Q: What is the target, and where does the binder sit on it?

A: It is part of a non-specific serine/threonine protein kinase from Eupercaria fish. The site spans several strands and neighbouring loops, mixing hydrophobic and charged side chains. The structures and binding effects discussed here are a model's predictions, not measurements.

Q: Here is the target: MAVFKPENVEDFYEIGEVLGSGHFAQVRKVRERATGTYWAGKFLKIRKNTCSRLGLDRSRLEEEVDILHAIQHPNIITLKDVFESRAEVVLVLEL

And the starting binder, a nanobody: QVQLQESGGGLVQPGGSLRLSCAASGSISGTITMGWYRQTPGNQRELVATIPSDGDTNYADSLKGRFTISRENAENTVYLQMNSLKPEDTAIYYCKYIILSSSLNIFAYWGQGTQVTVSS

Modelled complex:
Amino acid sequence: MAVFKPENVEDFYEIGEVLGSGHFAQVRKVRERATGTYWAGKFLKIRKNTCSRLGLDRSRLEEEVDILHAIQHPNIITLKDVFESRAEVVLVLEL
Amino acid sequence: QVQLQESGGGLVQPGGSLRLSCAASGSISGTITMGWYRQTPGNQRELVATIPSDGDTNYADSLKGRFTISRENAENTVYLQMNSLKPEDTAIYYCKYIILSSSLNIFAYWGQGTQVTVSS
């Protein structure tokens, strides 16, 4: 099971330019402060309750994260980190 | 499906130059990073260079100054100019594209590889 970290992503990554945008998601270039390495940060809005339509279903996202974390294959991108705040999850992915 | 095709490899003498290119077959959009990697028998693929869509290139430290990566976004093509080639540069060179789809999924694609041999 992948661990959703409660820390602030900005403490570990410098948030850079937007690479793509959607209704409940934004992908940005991020730089890991410890190494200077660039990654993709996928910022996802997560709905707070099942009645809301203002975000993604957290349980479906958790399933996707678990699949990415378990699989190591050349054509499957690397999942580096997962961060969670009140209504947002950030996936740090291979760039 | 996206398929990547490298070209420009071959046999070259020490001190010579080669220019590799890699183009995507099929229609792709949203390429955010293009890159080159190389591999010798019995070893893992190693980074040579990457070029993100903003053009902020990254090179393996040992290769900086001899190799230059560039990209042509209109044609989804990446190039690697290799100068002052040495026998230790002999390897299979692979291109890699990172694609951001319109649904914001990120995919990695690898080429088939092109052989570069530096020998007298």

How do they meet?

A: Numbering is sequential along each chain, with no antibody scheme. The binder's CDR3 lies against target residues including L19, V27, I77 and L93, while CDR1 touches target L95. Binder D54 and K96 form salt bridges with target K29 and E94, respectively. Each variant is compared with the template, the best design so far.

Q: Would a variant with I to Y at position 32 and P to Y at position 52 be predicted to bind less well than the start?

A: No, better, and it becomes the template. In CDR2, P52 only grazes target K29, whereas Y52 packs against target K29, Y38 and L95. In CDR1, I32 touches target L95, but Y32 has no steady partner. Binder D56 also gains a salt bridge to target K29. The broad ring at 52 plausibly helps, though neither substitution is isolated.

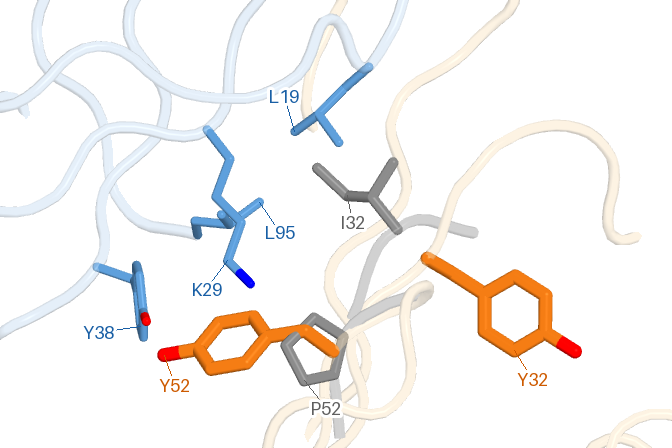
P to Y at 52 and I to Y at 32 near target K29, Y38 and L95, with old side chains gray, new ones orange and target residues blue. Dashes in these pictures mark polar contacts in a single prediction; some don't hold up in repeat predictions, and the text doesn't count them.

Q: Compare the I to L variant at position 106 with the template: which is predicted to bind more tightly?

A: The variant, so L106 is carried forward. Both isomers pack against target I77 and L93 from CDR3. Nearby, binder I98 gains contact with target I77, and binder N105 hydrogen-bonds to target K42. Leucine's different branching may let the loop settle more snugly.

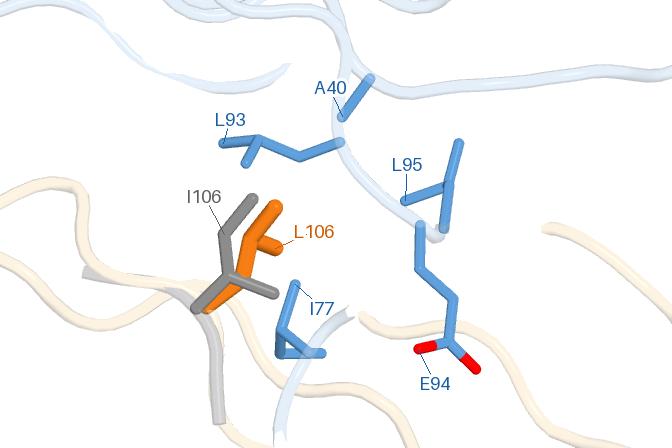
I to L at 106 near target I77 and L93.

Q: Imagine changing only Y to R at position 52. How would the predicted affinity compare?

A: It is far lower. Arginine trades the ring's packing for a salt bridge with target E17, but brings positive charge near target K29. Binder D54 also loses its salt bridge to that lysine. Repulsion and lost packing probably outweigh the new pairing.

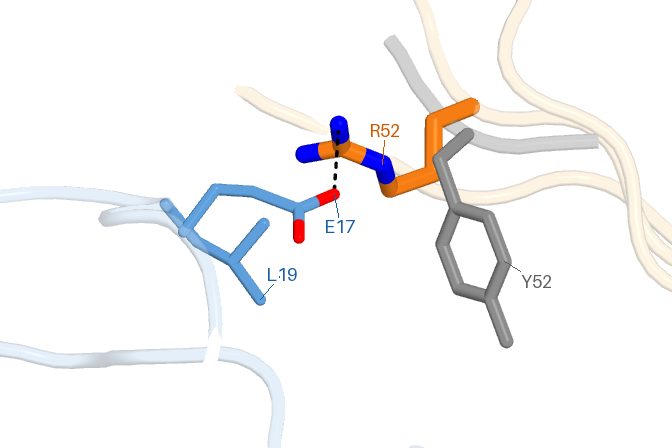
Y to R at 52 near target E17 and L19, with the old binder laid onto the new pose.

Q: Does I to F at position 98 lose or gain predicted affinity?

A: It loses a great deal. This CDR3 residue touches target I77, E94 and L95 either way, while binder D54 stops packing on target K29. The contacts explain little; a rigid ring may fit this space poorly.

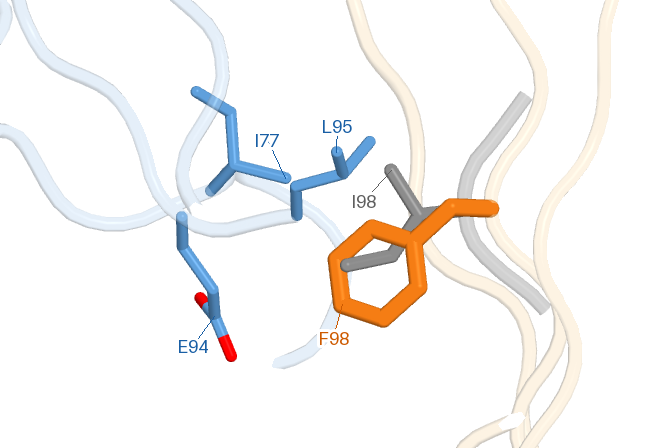
I to F at 98 near target I77, E94 and L95.

Q: Does Y to S at position 52 leave predicted binding intact?

A: No, it impairs it severely. Serine hydrogen-bonds to target K29 but gives up the ring's packing, including that against target Y38 and L95. New hydrogen bonds from binder Y37 and N58 apparently cannot replace that buried surface.

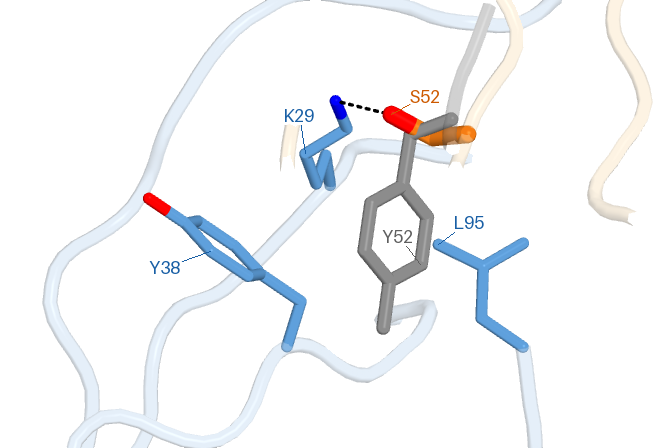
Y to S at 52 near target K29, Y38 and L95.

Q: Say whether T to Y at position 33 raises predicted binding.

A: It doesn't; it lowers it sharply. Both residues pack against target L95 from CDR1, so the extra bulk finds no new partner, and binder I98 loses contact with target E94. Crowding around the target leucine is a possible cause.

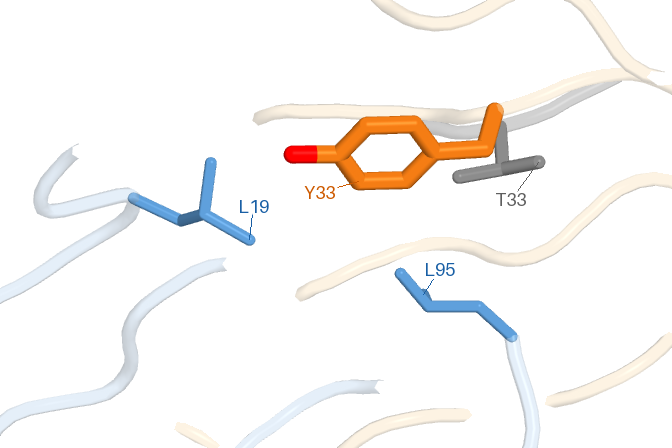
T to Y at 33 near target L19 and L95.

Q: Would L to D at position 104 with N to G at position 105 be expected to bind less well than the template?

A: Yes, far less well. In the template's CDR3, L104 lies against target G20, S21, A25 and V27, while its backbone and the neighbouring N105 hydrogen-bond to target K42. The variant cannot be placed reliably, so its contacts are unknown. Charge on a largely nonpolar patch and a floppier loop could both contribute.

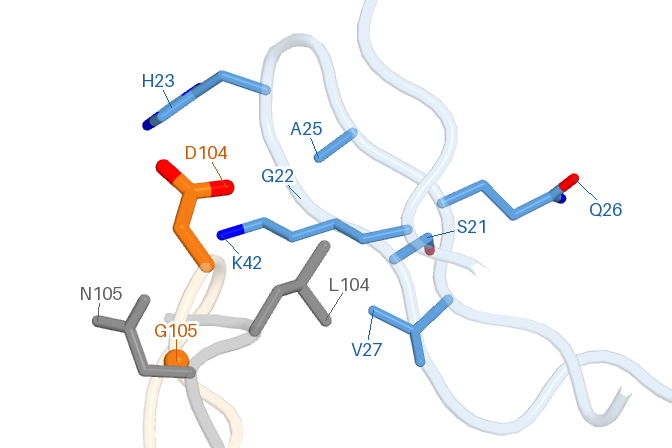
L to D at 104 and N to G at 105 near target S21, A25, V27 and K42.

Q: Which is predicted to bind more tightly, the template or a variant with Y to F at position 52 and L to V at position 104?

A: The template. F52 keeps tyrosine's packing partners. The shorter V104 keeps the backbone bond to target K42 but no longer reaches target G20, and the salt bridge from binder K96 to target E94 disappears. The missing hydroxyl, the shorter reach or both may be responsible.

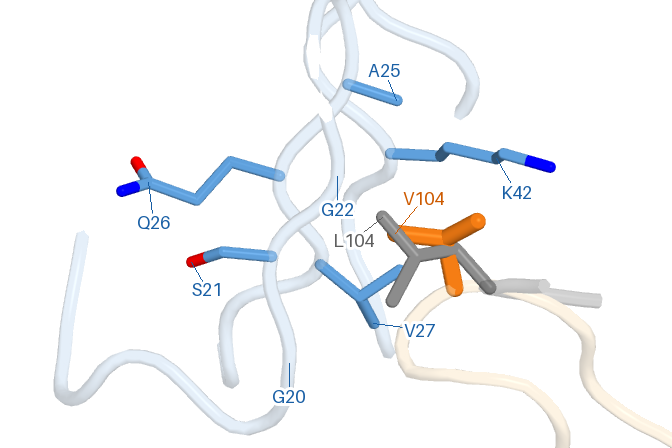
L to V at 104 near target G20, S21, A25 and V27.

Q: Suppose the only substitution is I to T at position 98. What happens to predicted affinity?

A: It falls steeply. Threonine keeps contact with target L95 but loses target I77 and E94, and binder K96 loses its salt bridge. A smaller, more polar side chain seems unable to span this patch.

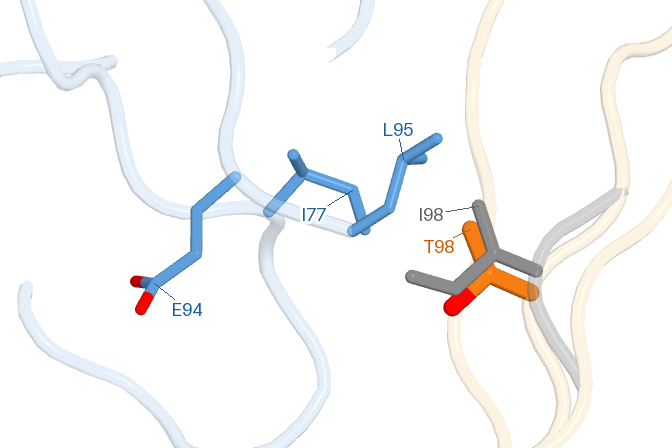
I to T at 98 near target I77, E94 and L95.

Q: Is I to M at position 98 a predicted loss or gain?

A: A loss, though milder than with phenylalanine or threonine. Methionine touches the same target residues as isoleucine, so contacts alone do not explain it. Isoleucine's compact, branched shape may fit better than a flexible chain.

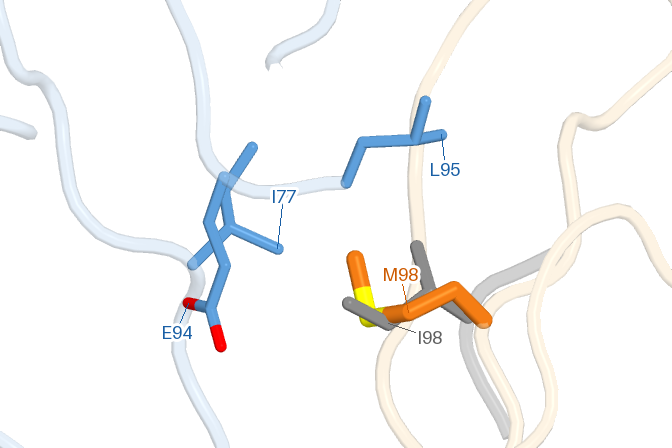
I to M at 98 near target I77, E94 and L95.

Q: Is binding expected to stay intact with Y to D at position 52?

A: No, it is greatly weakened. Aspartate forms a salt bridge with target K29 but gives up the packing on target Y38 and L95. As with arginine and serine, a polar contact seems a poor exchange for the ring.

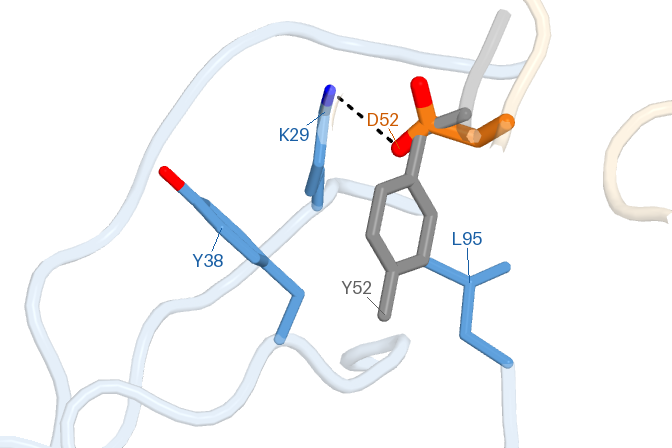
Y to D at 52 near target K29, Y38 and L95.

Q: Does A to F at position 108 raise predicted binding?

A: No, it lowers it greatly. This CDR3 alanine just brushes target N75 and I77, while phenylalanine packs along target P74, N75, I76 and I77. However, binder N105 loses its hydrogen bond to target K42, and binder D54 its packing on target K29. The ring may gain its contacts by pushing the binder out of position.

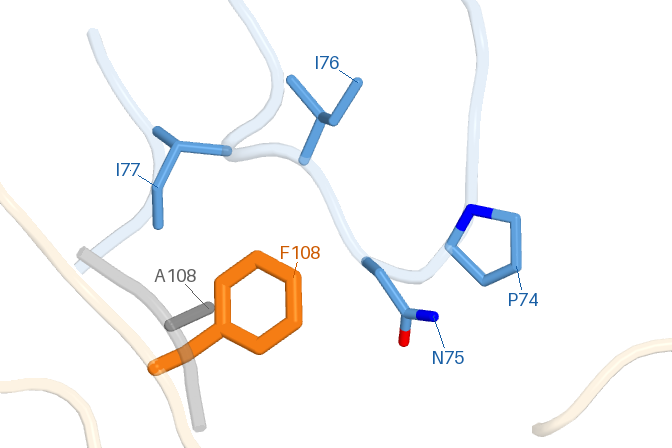
A to F at 108 near target P74, N75, I76 and I77.

Q: Would the D to G variant at position 56 be predicted to bind less well?

A: Yes, less well. From CDR2, D56 forms a salt bridge with target K29 and a hydrogen bond with target Y38. Glycine makes neither, which probably accounts for the drop.

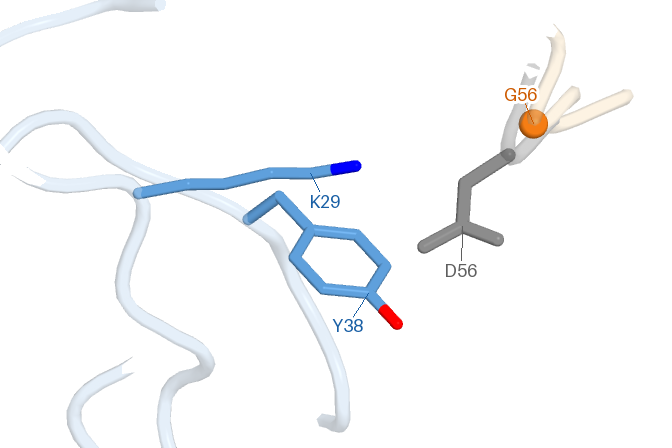
D to G at 56 near target K29 and Y38.

Q: Compare F to A at position 107 with the template: which has the tighter predicted binding?

A: Neither; they look equivalent, and the template stays. Both side chains make only glancing contact with target I77, so this CDR3 ring seems to contribute little to the interface.

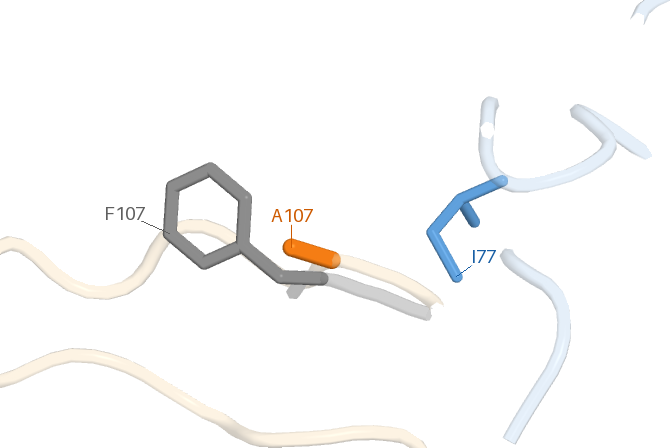
F to A at 107 near target I77.

Q: Imagine D to K at position 56 alone. How would the expected affinity compare?

A: It is lower. Lysine loses the salt bridge and the hydrogen bond, and scarcely reaches target K29. Glycine's similar result suggests that losing the acid matters more than adding a positive charge.

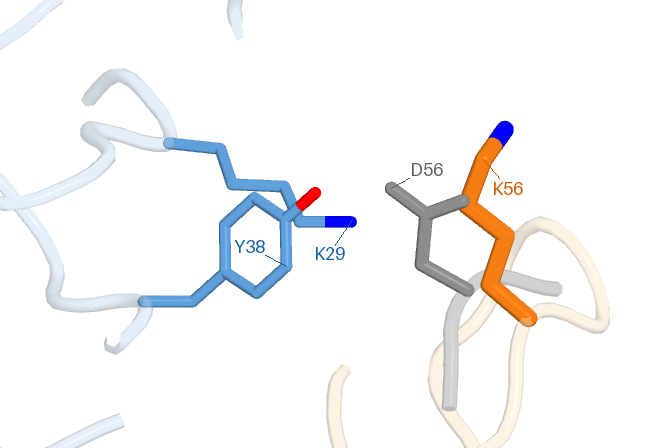
D to K at 56 near target K29 and Y38.

Q: Does A to I at position 108 lose or gain predicted affinity?

A: It gains, and this variant becomes the template. Isoleucine turns alanine's faint contact into packing against target N75, I76 and I77, without the losses elsewhere seen with phenylalanine. A medium-sized hydrophobic side chain apparently fills the space without crowding it.

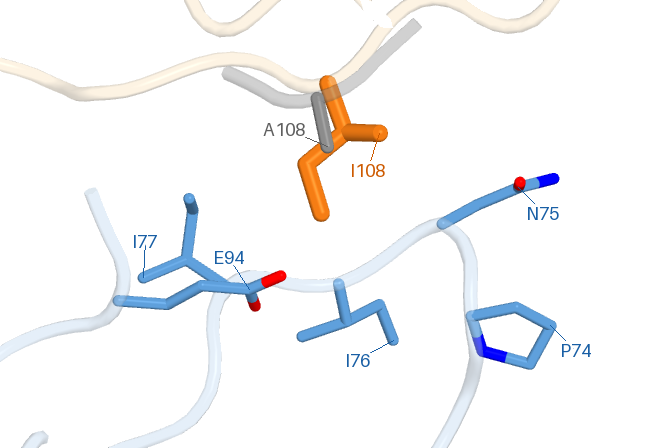
A to I at 108 near target N75, I76 and I77.

Q: Does I to Y at position 98 with L to M at position 106 leave predicted binding intact?

A: No, it impairs it severely. Both positions keep their packing partners, and Y98 adds a hydrogen bond to target E94. Yet binder T31 loses its packing and backbone hydrogen bond with target L19, and binder D56 stops packing on target Y38. The earlier phenylalanine result makes a ring at 98 suspect, but M106 may share the blame.

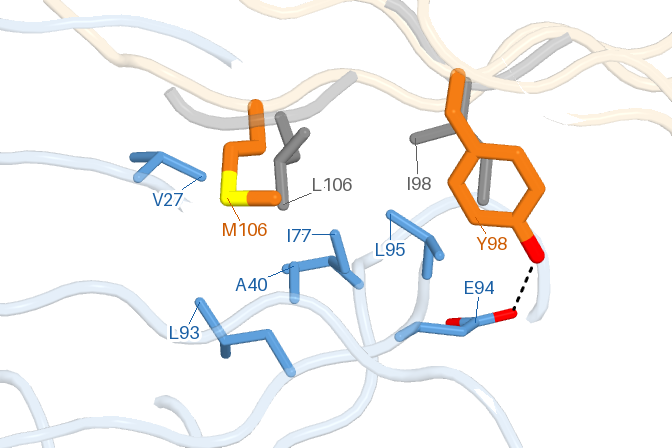
I to Y at 98 and L to M at 106 near target I77, L93, E94 and L95.

Q: Which design is best overall?

A: The one carrying Y32, Y52, L106 and I108. It is predicted to bind far better than the start, with a confidently modelled interface.

Its sequence is: QVQLQESGGGLVQPGGSLRLSCAASGSISGTYTMGWYRQTPGNQRELVATIYSDGDTNYADSLKGRFTISRENAENTVYLQMNSLKPEDTAIYYCKYIILSSSLNLFIYWGQGTQVTVSS

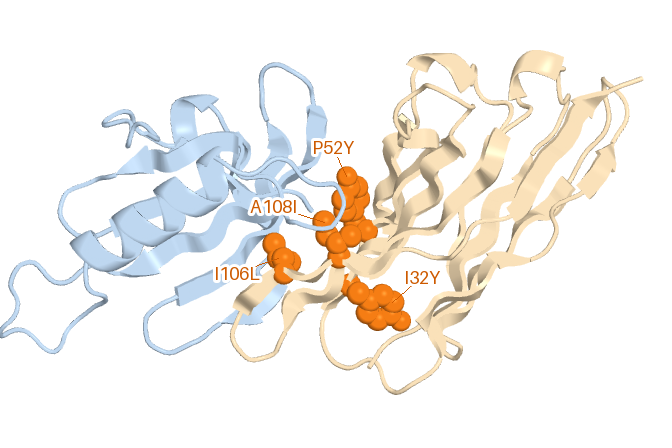
The final complex, with the target pale blue, the binder pale orange and side chains that differ from the start as orange spheres.

Q: What does this target want from a binder?

A: The predictions favor closely fitted aliphatic side chains in CDR3: isoleucine at 98 against target I77, E94 and L95, leucine at 106 against target I77 and L93, and isoleucine at 108 along the target loop around I76. Binder L100 and L104 cover the patch around target V27, though 100 is never varied and 104 changes only in pairs. Position 107 tolerates alanine.

In CDR2, they favor tyrosine at 52, lying against target K29, Y38 and L95, with aspartate at 56 pairing with that lysine. The salt bridges from binder D54 and K96 are present in the best design but not directly tested.

The things to avoid are rings at 33, 98 and 108, small polar or charged replacements at 52, a smaller or more flexible residue at 98, and loss of the acid at 56. In these predictions, an added contact rarely makes up for disturbing those already in place.